# Mutating an antibody Fv against a UspA domain-containing protein

The target was a UspA domain-containing protein from Bacillales.

Target sequence: MNRILLATDGSTYSEHATEMAKTYLKAWPEARLVVLYVTAKDHYAYDFIPDVVDEAEKEITERIKTTTEEQFAGFQNNVHFLHKSGHPSKTICDVAKDQDVDLIILGSHGRGIIDRALLGSVAHGVLQRAERPVLVVKK

Starting Fv, numbered sequentially along each chain: VH: QVQLVQSGAEVKKPGASVKVSCKAFGYLSLLDAIHWVRQAPGQGLEWVGWIINFKGKTNYAQKFQGRVTMTRDTSISTAYMELSRLRSDDTAVYYCARFDIPLSGLDIWGQGTMVTVSS VL: DIQMTQSPSSVSASVGDRVTIACRASESVRKFLNWYQQRPGKAPQLLIYAISDLESGVPSRFSGSGSGTDFTLTINSLQPEDFATYYCQQSGSPSHTFGGGTKLEIK

Here is the predicted structure of the unmutated complex.
């Protein structure tokens, strides 16, 4: 286990995936972790206030980055935060391929999903597209 | 899971103001907005306005410009709608609802607050 | 403001029937067209967003279609719990608007 991708959106659902990633880093002290946050620009209904949306996304990204740095501060592993814009499922899978990861870790649901579906659309799309092993963390 | 709980029913006289609260339990993103939608007895839904959690940016239906003020207090996860110079035709149930920008729909609704304006 | 015209204003139908409800916008709302169900005495609930995407937990007998300015909600095999009022709503402009509603009554 050399390279792990953790996809996060900063939600409580992604916190369980973060804890699973920590378990893997403890088991594999030489493993490297990429923490990926994807901004899904194509779904914004508020295109008419783009500066407000852009400012909010910058703040969300900085909060996730800072939280990530705090969550992994005690680990010896190389942890790298990466922010991308695009289709979340496709972008996660593209990054996983480009980084040659051994495992993709993500939560079953994202910030836009309430506990109504078995899997959120991002997790479902990653499972359908990925060419790498995928660990979907429920609860 | 997010829940929205609104303040209780209000009875007001014409010319008064009312302030309805909407407390969110659970997480709201900076990009989430709270919308206010009213429904007069036996009538359809009427959009009043929205407030985005980030920076408290607002937008109001033209009909309510100058009479409505929407605010939020992020420290207690609560949005407010204040309607002034009340008229009898402002009698309605006032709902708050969460608008999730990526979803682009009102996916979580409060229970509603009855506001009665009578002389 | 974008005007939303919904028709019919009411419809009487039996369990098992197929019902269609139309919604017309005065100008294009792109994909930002939603449908809500409201049962008597209850808050509205989101059924469909982005024209045709079912909200979580919504039965597959509900479907949405259309584009631009003309939209349709279809209920393919009406169930007793489907007797309610249905609203379309556009979120494609700064000022959102609802259609006038369609009351679906049991025949």
């Amino acid at each position: 286990m050399n390279r792990i991708l953790l996809a996060t959106d900063g939600s409580t659902y992604s916190e369980h995936a973060t804890e699973m990633a920590k378990t893997y880093l403890k088991a594999w002290p030489e493993a490297r972790l990429v923490v990926l946050y994807v901004t899904a620009k194509d779904h914004y209904a508020y295109d008419f206030i783009p500066d407000v949306v852009d400012e909010a996304e910058k703040e969300i990204t900085e909060r996730i980055k800072t939280t990530t740095e705090e969550q992994f501060a005690g680990f010896q592993n190389n942890v790298h935060f990466l922010h991308k814009s695009g289709h979340p499922s496709k972008t996660i899978c593209d990054v996983a391929k480009d980084q040659d990861v051994d495992l993709i870790i993500l939560g079953s649901h994202g910030r836009g999903i309430i506990d109504r579906a078995l899997l959120g659309s991002v997790a479902h799309g990653v499972l359908q597209r990925a060419e790498r092993p995928v660990l979907v963390v429920k609860k | 899971q997010v829940q929205l709980v609104q303040s209780g029913a209000e009875v007001k006289k014409p010319g008064a103001s009312v302030k309805v609260s909407c407390k969110a339990f659970g997480y709201l993103s900076l990009l989430d907005a709270i919308h206010w939608v009213r429904q007069a007895p036996g009538q359809g839904l009427e959009w009043v306005g929205w407030i985005i959690n980030f920076k408290g940016k607002t937008n109001y239906a033209q009909k309510f410009q100058g009479r409505v003020t929407m605010t939020r207090d992020t420290s207690i996860s609560t949005a407010y709608m204040e309607l002034s110079r009340l008229r009898s035709d402002d009698t309605a149930v006032y709902y708050c609802a969460r608008f999730d920008i990526p979803l682009s729909g009102l996916d979580i609704w409060g229970q509603g607050t009855m506001v009665t304006v009578s002389s | 403001d974008i005007q939303m015209t919904q028709s019919p204003s009411s419809v009487s139908a039996s369990v098992g029937d197929r019902v269609t409800i139309a919604c017309r916008a005065s100008e294009s709302v792109r994909k930002f067209l939603n449908w809500y169900q409201q049962r008597p005495g209850k808050a509205p609930q989101l059924l469909i967003y982005a024209i045709s995407d079912l909200e979580s937990g919504v039965p597959s007998r509900f479907s949405g279609s259309g584009s631009g300015t003309d939209f349709t909600l279809t209920i393919n095999s009406l169930q007793p719990e489907d007797f309610a009022t249905y609203y379309c709503q556009q979120s494609g402009s700064p000022s959102h608007t609802f259609g006038g509603g369609t009351k679906l009554e049991i025949k």

All structures and binding outcomes here were predicted from modeled interfaces, not measured.

## Heavy-chain CDR1 and the target helix

Step 1 combined heavy-chain S29D with light-chain H96F and was predicted to bind better than the start, so it became the running best. Heavy-chain S29 had only grazed target I60 and R111, whereas the aspartate packed against I60 and formed salt bridges with R63 and R111. In light-chain CDR3, H96 had hardly reached target Y46, but the phenylalanine lay against both Y46 and F48. An acid between arginines and a nonpolar ring among aromatics both made chemical sense, and either could have supplied the gain.

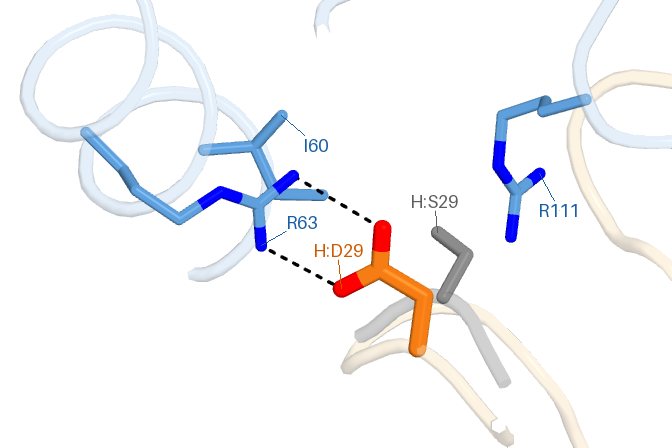
Heavy-chain S29D near target I60, R63 and R111, with the old side chain in gray, the new one in orange and target residues in blue. Dashes in these pictures mark polar contacts in a single prediction; the text goes by what most predictions agree on, which may be fewer bonds.

Step 2 paired heavy-chain D29S with heavy-chain I52L. Predicted affinity increased, and both mutations were carried forward. The serine gave up the new salt bridges, and in CDR2 the leucine traded packing on target Y46 for a faint contact with V52. Elsewhere, heavy-chain L30, heavy-chain I101 and light-chain F32 gained packing on target R63, A45 and D47, respectively, while heavy-chain Y27 lost a hydrogen bond to R63 and heavy-chain F54 lost E59. The gains may have compensated, but the contacts did not clearly explain the result.

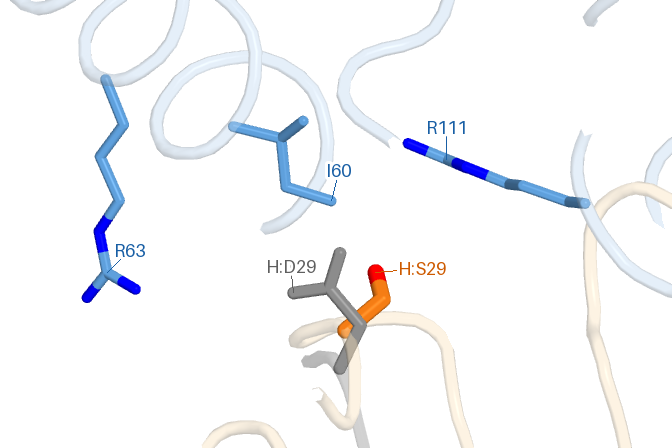
Heavy-chain D29S beside target I60, R63 and R111.

## The target's aromatic loop and adjoining helix

In step 3, heavy-chain F99Y and light-chain F32P were predicted to be strongly deleterious and were dropped. The tyrosine in heavy-chain CDR3 kept the old packing on target A45 and Y46. In light-chain CDR1, however, F32 had covered target Y44, A45 and D47, and proline reached only Y44. The pose shifted, and despite some new contacts, heavy-chain I101 lost its backbone hydrogen bond to target A45. Replacing a broad ring with a small, backbone-constraining residue seemed the likelier cause.

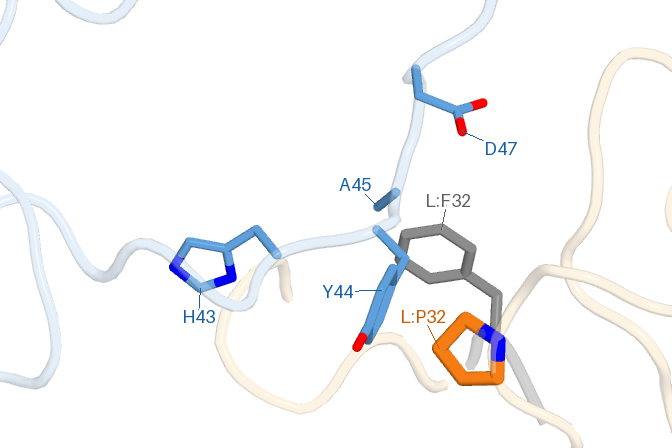
Light-chain F32P with target H43, Y44, A45 and D47.

Step 4 introduced heavy-chain F54Y and light-chain P94A, and predicted affinity decreased sharply, leaving the running best unchanged. The tyrosine in heavy-chain CDR2 retained target V52, E55 and A56 and added E59, while the alanine in light-chain CDR3 still met target F48. The losses lay elsewhere: heavy-chain I101 let go of target A45, and light-chain F32 of D47. Removing proline may have loosened its loop, though the local contacts did not account for so large a drop.

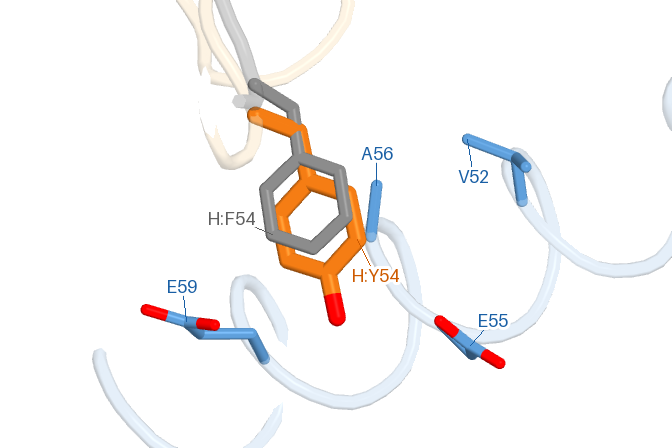
Heavy-chain F54Y with target V52, E55, A56 and E59.

Step 5, heavy-chain K57F plus heavy-chain I101V, was predicted to bind worse and was not kept. Position 57 moved its packing from target I49 to V52. The valine still met target Y44 and Y46 but lacked the isoleucine's packing and backbone hydrogen bond with A45. Light-chain contacts with target D47 and F48 also disappeared, suggesting a looser fit along the whole loop.

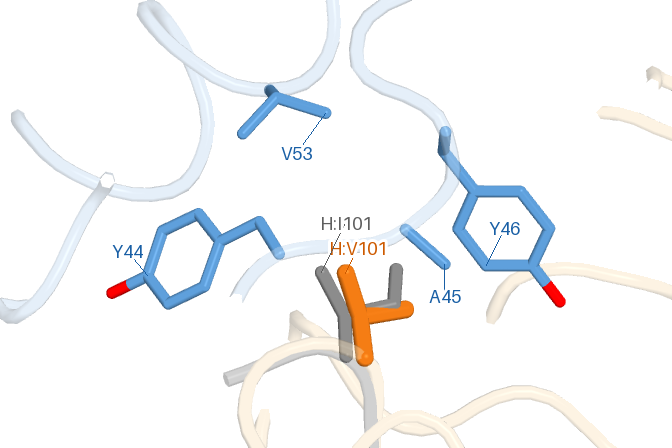
Heavy-chain I101V among target Y44, A45, Y46 and V53.

With heavy-chain F54W and light-chain F96G, step 6 was predicted to bind far worse and was discarded. The two phenylalanines had rested on the target helix at V52, E55 and A56 and on the loop at Y46 and F48, respectively. The variant could not be placed reliably, so its contacts were unknown. Tryptophan may have crowded the helix, or glycine may have left a cavity beside the target's rings.

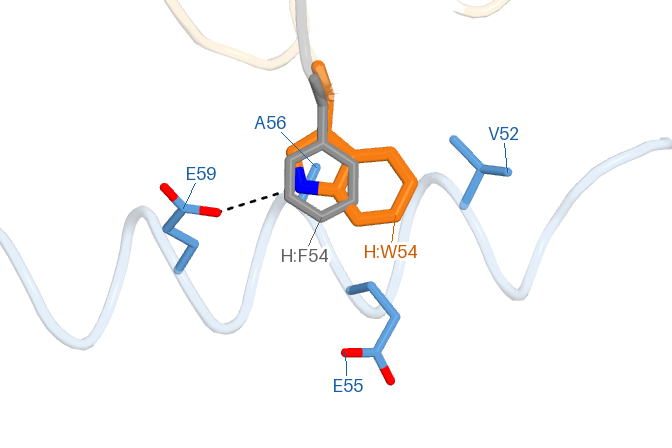
Heavy-chain F54W alongside target V52, E55, A56 and E59.

Step 7 made the light-chain mutations R30Y and G92S, and a large decrease in predicted affinity ruled them out. Light-chain R30 had formed a salt bridge with target D47, whereas the uncharged tyrosine found no lasting partner. Light-chain G92 had brushed target D47 and F48, and serine brushed only F48. Heavy-chain I101 again lost target A45. The missing charge pair was the most direct explanation, although it was not tested alone.

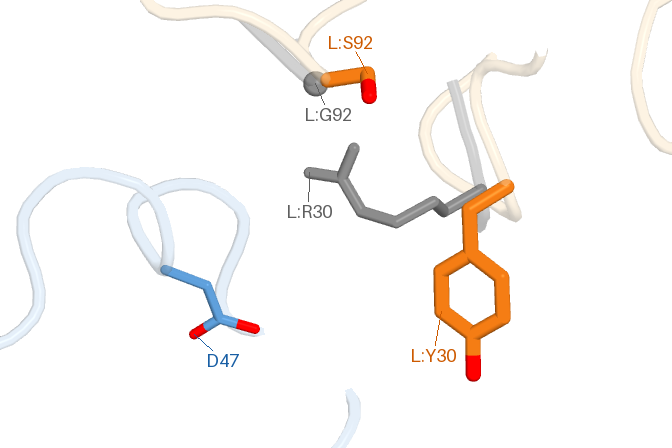
Light-chain G92S and R30Y with target D47.

## The helix face and the region around target R111

Step 8 brought in heavy-chain S29N and L30I, which were predicted to be highly deleterious and were set aside. Heavy-chain L30 had packed on target E59, I60 and R63, while S29 had made only glancing contacts. No dependable pose emerged for comparison. Isoleucine branches closer to the backbone than leucine and might have fitted the helix poorly, but the asparagine could also have disturbed CDR1.

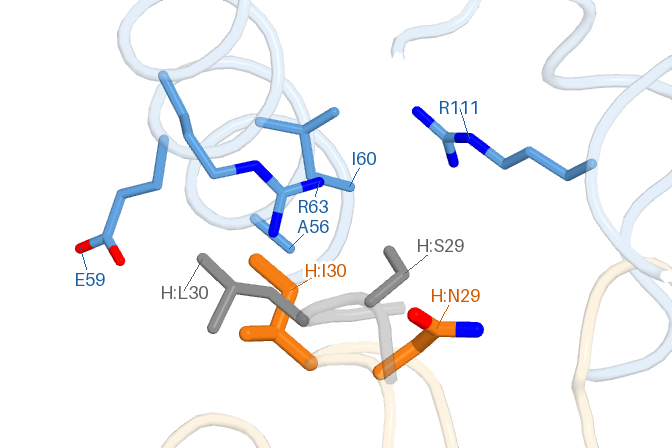
Heavy-chain L30I and S29N with target A56, E59, I60, R63 and R111.

For step 9, heavy-chain L31D and D100L, predicted affinity decreased steeply and the running best stood. Heavy-chain L31 had nestled among target Y44, V53, A56, E57 and I60, and heavy-chain D100 had sat at the fringe of target R111 and G112. The new complex was too uncertain to interpret. Plausibly, the pair put an acid into a largely nonpolar patch beside a glutamate while removing one from near an arginine.

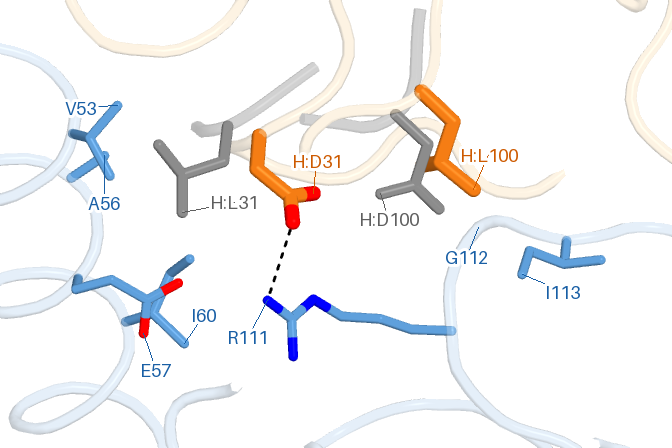
Heavy-chain L31D and D100L with target V53, A56, E57, I60, R111, G112 and I113.

Step 10 joined heavy-chain F54D to light-chain E55R and was predicted to bind much worse, so neither was retained. There was no trustworthy pose. The aspartate would have replaced ring packing on the helix with a negative charge near target E55. Light-chain E55, in CDR2, had only skimmed target G112 and I114, leaving the effect of its charge reversal hard to judge.

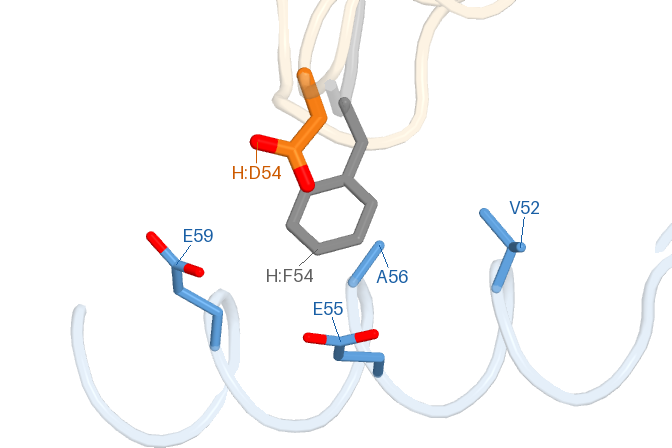
Heavy-chain F54D, laid onto the earlier design's pose, with target V52, E55, A56 and E59.

In step 11, heavy-chain Y27F and S29D were predicted to be beneficial and entered the running best. Heavy-chain Y27 had scarcely touched target R63, but phenylalanine packed against it. The aspartate again packed on target I60 and formed a salt bridge with R63, which serine had not done. Heavy-chain F54 regained target E59 as heavy-chain L30 lost R63. The mutations may have cooperated, since arginine offers both a surface for a ring and a charge for an acid.

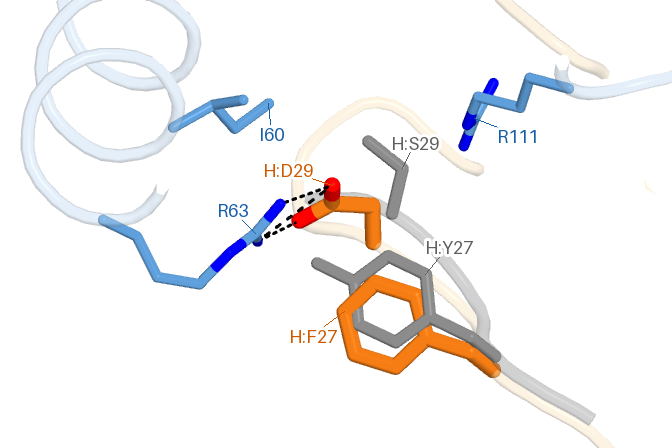
Heavy-chain S29D and Y27F near target I60, R63 and R111.

## Heavy-chain CDR2 and light-chain CDR3

Step 12 tested heavy-chain F54R with light-chain G92L. It was predicted to bind far worse than the running best and went no further. Heavy-chain F54 had spanned target V52, E55, A56 and E59, and light-chain G92 had lain just within reach of target D47 and F48. The variant's placement was unresolved. Arginine may have been a poor substitute for the ring despite the nearby glutamates, or leucine may not have fitted where glycine had.

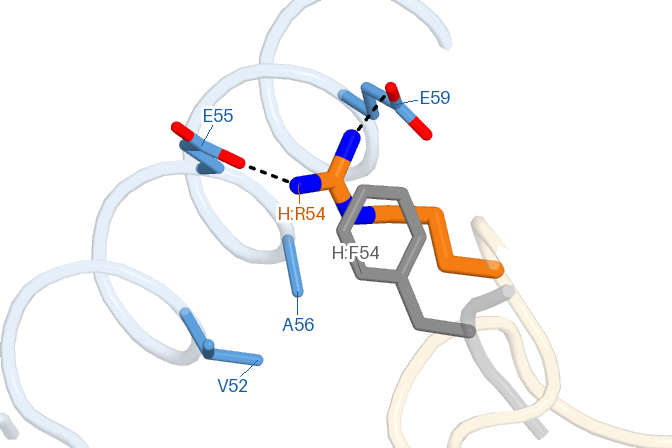
Heavy-chain F54R next to target V52, E55, A56 and E59.

Heavy-chain W50L and K57I, in step 13, decreased predicted affinity and were left behind. Heavy-chain W50 had covered target Y46 and F48, whereas leucine only grazed Y46. The isoleucine exchanged the lysine's packing on target I49 for a marginal contact with V52. Heavy-chain L52 picked up target Y46, but heavy-chain I101 lost its hydrogen bond to A45 and light-chain K31 lost H43. The leucines apparently could not replace the broad face of tryptophan.

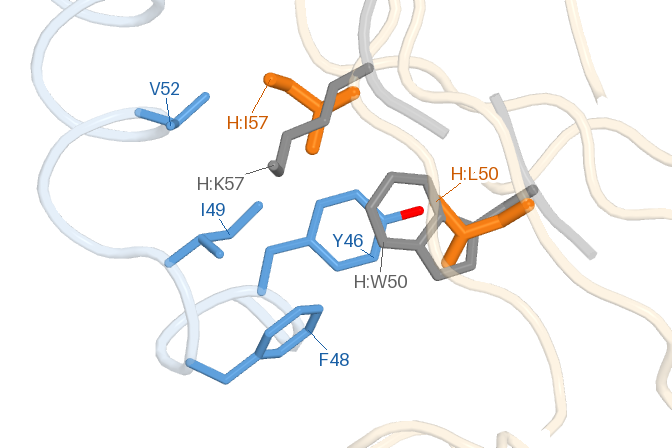
Heavy-chain W50L and K57I with target Y46, F48, I49 and V52.

Step 14 combined heavy-chain D107Y and light-chain F96H, a pair predicted to be strongly deleterious and not adopted. The tyrosine in heavy-chain CDR3 packed on target G112, which the aspartate had hardly reached. The histidine, however, made no stable contact where phenylalanine had engaged target Y46 and F48, and heavy-chain I101 and S104 both lost hydrogen bonds to the backbone of target A45. Together with step 1, this suggested that the target's rings preferred phenylalanine to the more polar histidine.

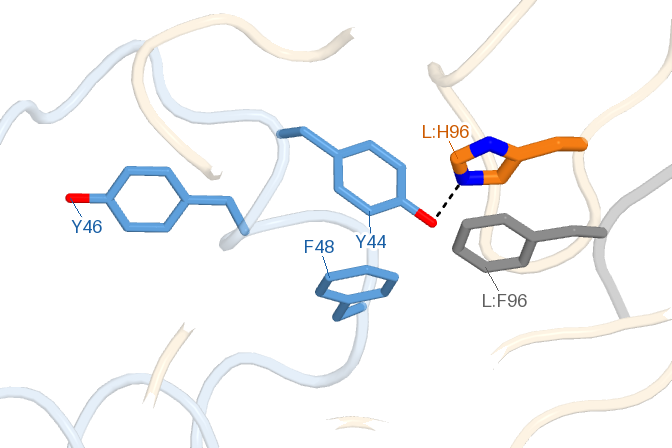
Light-chain F96H with target Y44, Y46 and F48.

## The edges of the interface

Step 15, heavy-chain R98Y with light-chain S56Y, was predicted to bind worse, and the running best stayed. Heavy-chain Y98 removed a positive charge near target R111 and packed on I113. In light-chain CDR2, S56 had packed on target I113 and hydrogen-bonded to the I114 backbone; tyrosine instead bonded to the R116 backbone and packed on R116 and A117. These swaps looked reasonable, and heavy-chain D29 gained a salt bridge to target R111. However, heavy-chain F27, W50 and K57 lost target R63, F48 and I49, respectively, which may have outweighed the gains.

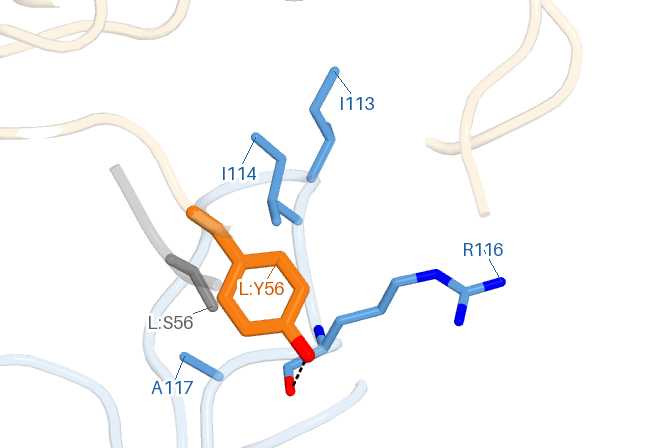
Light-chain S56Y beside target I113, I114, R116 and A117.

With light-chain R30H and K31H in step 16, predicted affinity decreased greatly, and both were rejected. Light-chain H30 had no persistent contact in place of the salt bridge to target D47, and H31 only brushed target H43, where lysine had packed. Histidine is shorter and mostly uncharged at neutral pH, so lost reach and lost charge were both plausible causes.

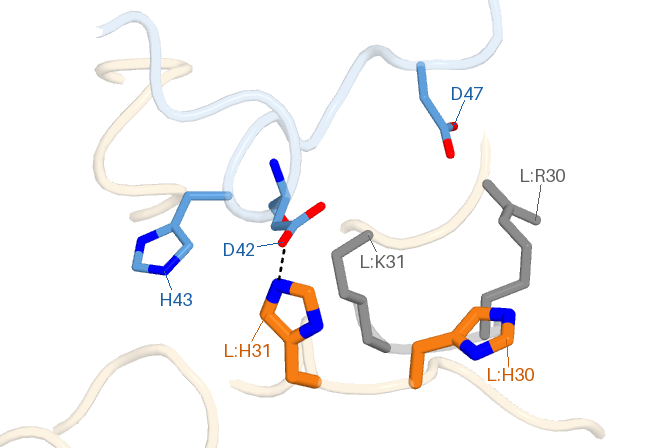
Light-chain K31H and R30H with target D42, H43 and D47.

## Target R63 and the Y46–F48 pair

Step 17 paired heavy-chain D29S with light-chain F96Q and was predicted to bind far worse, so neither was carried forward. Serine lost the salt bridge to target R63 and most contact with I60, and heavy-chain F27 also came away from R63. Glutamine kept only a trace of the phenylalanine's contact with target Y46 and none with F48. Since D29S had been tolerated in step 2, albeit in another background, the lost ring was the stronger suspect.

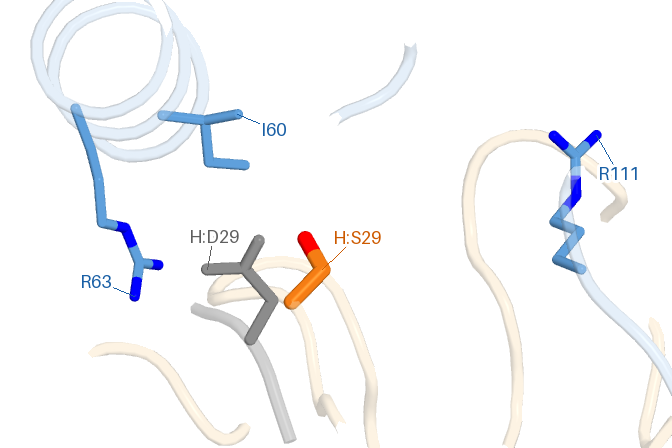
Heavy-chain D29S with target I60, R63 and R111.

## The whole interface

The best design overall came from step 11 and carried heavy-chain Y27F, S29D and I52L with light-chain H96F. It was predicted to bind far better than the start, with moderate confidence in the modeled interface.

Final Fv: VH: QVQLVQSGAEVKKPGASVKVSCKAFGFLDLLDAIHWVRQAPGQGLEWVGWILNFKGKTNYAQKFQGRVTMTRDTSISTAYMELSRLRSDDTAVYYCARFDIPLSGLDIWGQGTMVTVSS VL: DIQMTQSPSSVSASVGDRVTIACRASESVRKFLNWYQQRPGKAPQLLIYAISDLESGVPSRFSGSGSGTDFTLTINSLQPEDFATYYCQQSGSPSFTFGGGTKLEIK

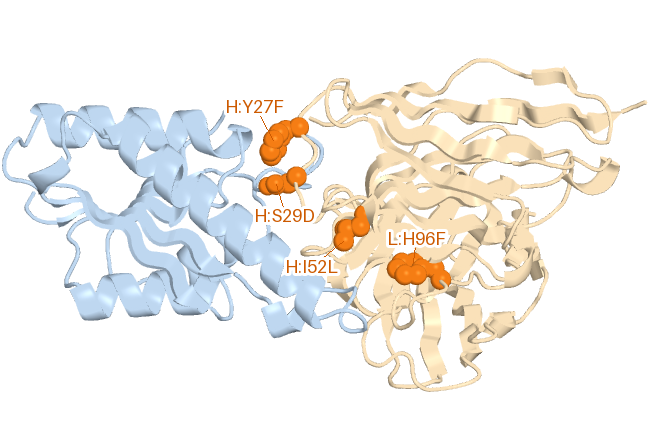
The final complex, with the target in pale blue, the binder in pale orange and side chains that differ from the start as orange spheres.

Because mutations came in pairs, preferences at single positions remained inferences. The predictions favored an aromatic and nonpolar cradle around target Y44 to F48, built from heavy-chain W50, F99 and I101 and light-chain F32, P94 and F96. Heavy-chain H35 and S104 added hydrogen bonds, and light-chain R30 supplied a long cation for target D47. The backbone bond from heavy-chain I101 to target A45 was missing in many poorer variants.

Along the target helix, the predictions favored leucines at heavy-chain 30 and 31 and phenylalanine at heavy-chain 54, where every variant with tyrosine, tryptophan, aspartate or arginine fared far worse. A ring at heavy-chain 27 and an acid at 29 suited target R63, although the evidence for the acid was mixed. Heavy-chain D32 and D100 paired with target R111 in the final model.

The predictions argued against shrinking the cradle's rings or making them polar, putting charges at heavy-chain 31 or 54, removing the positive charge beside target D47, and trading central packing for new contacts at the edge.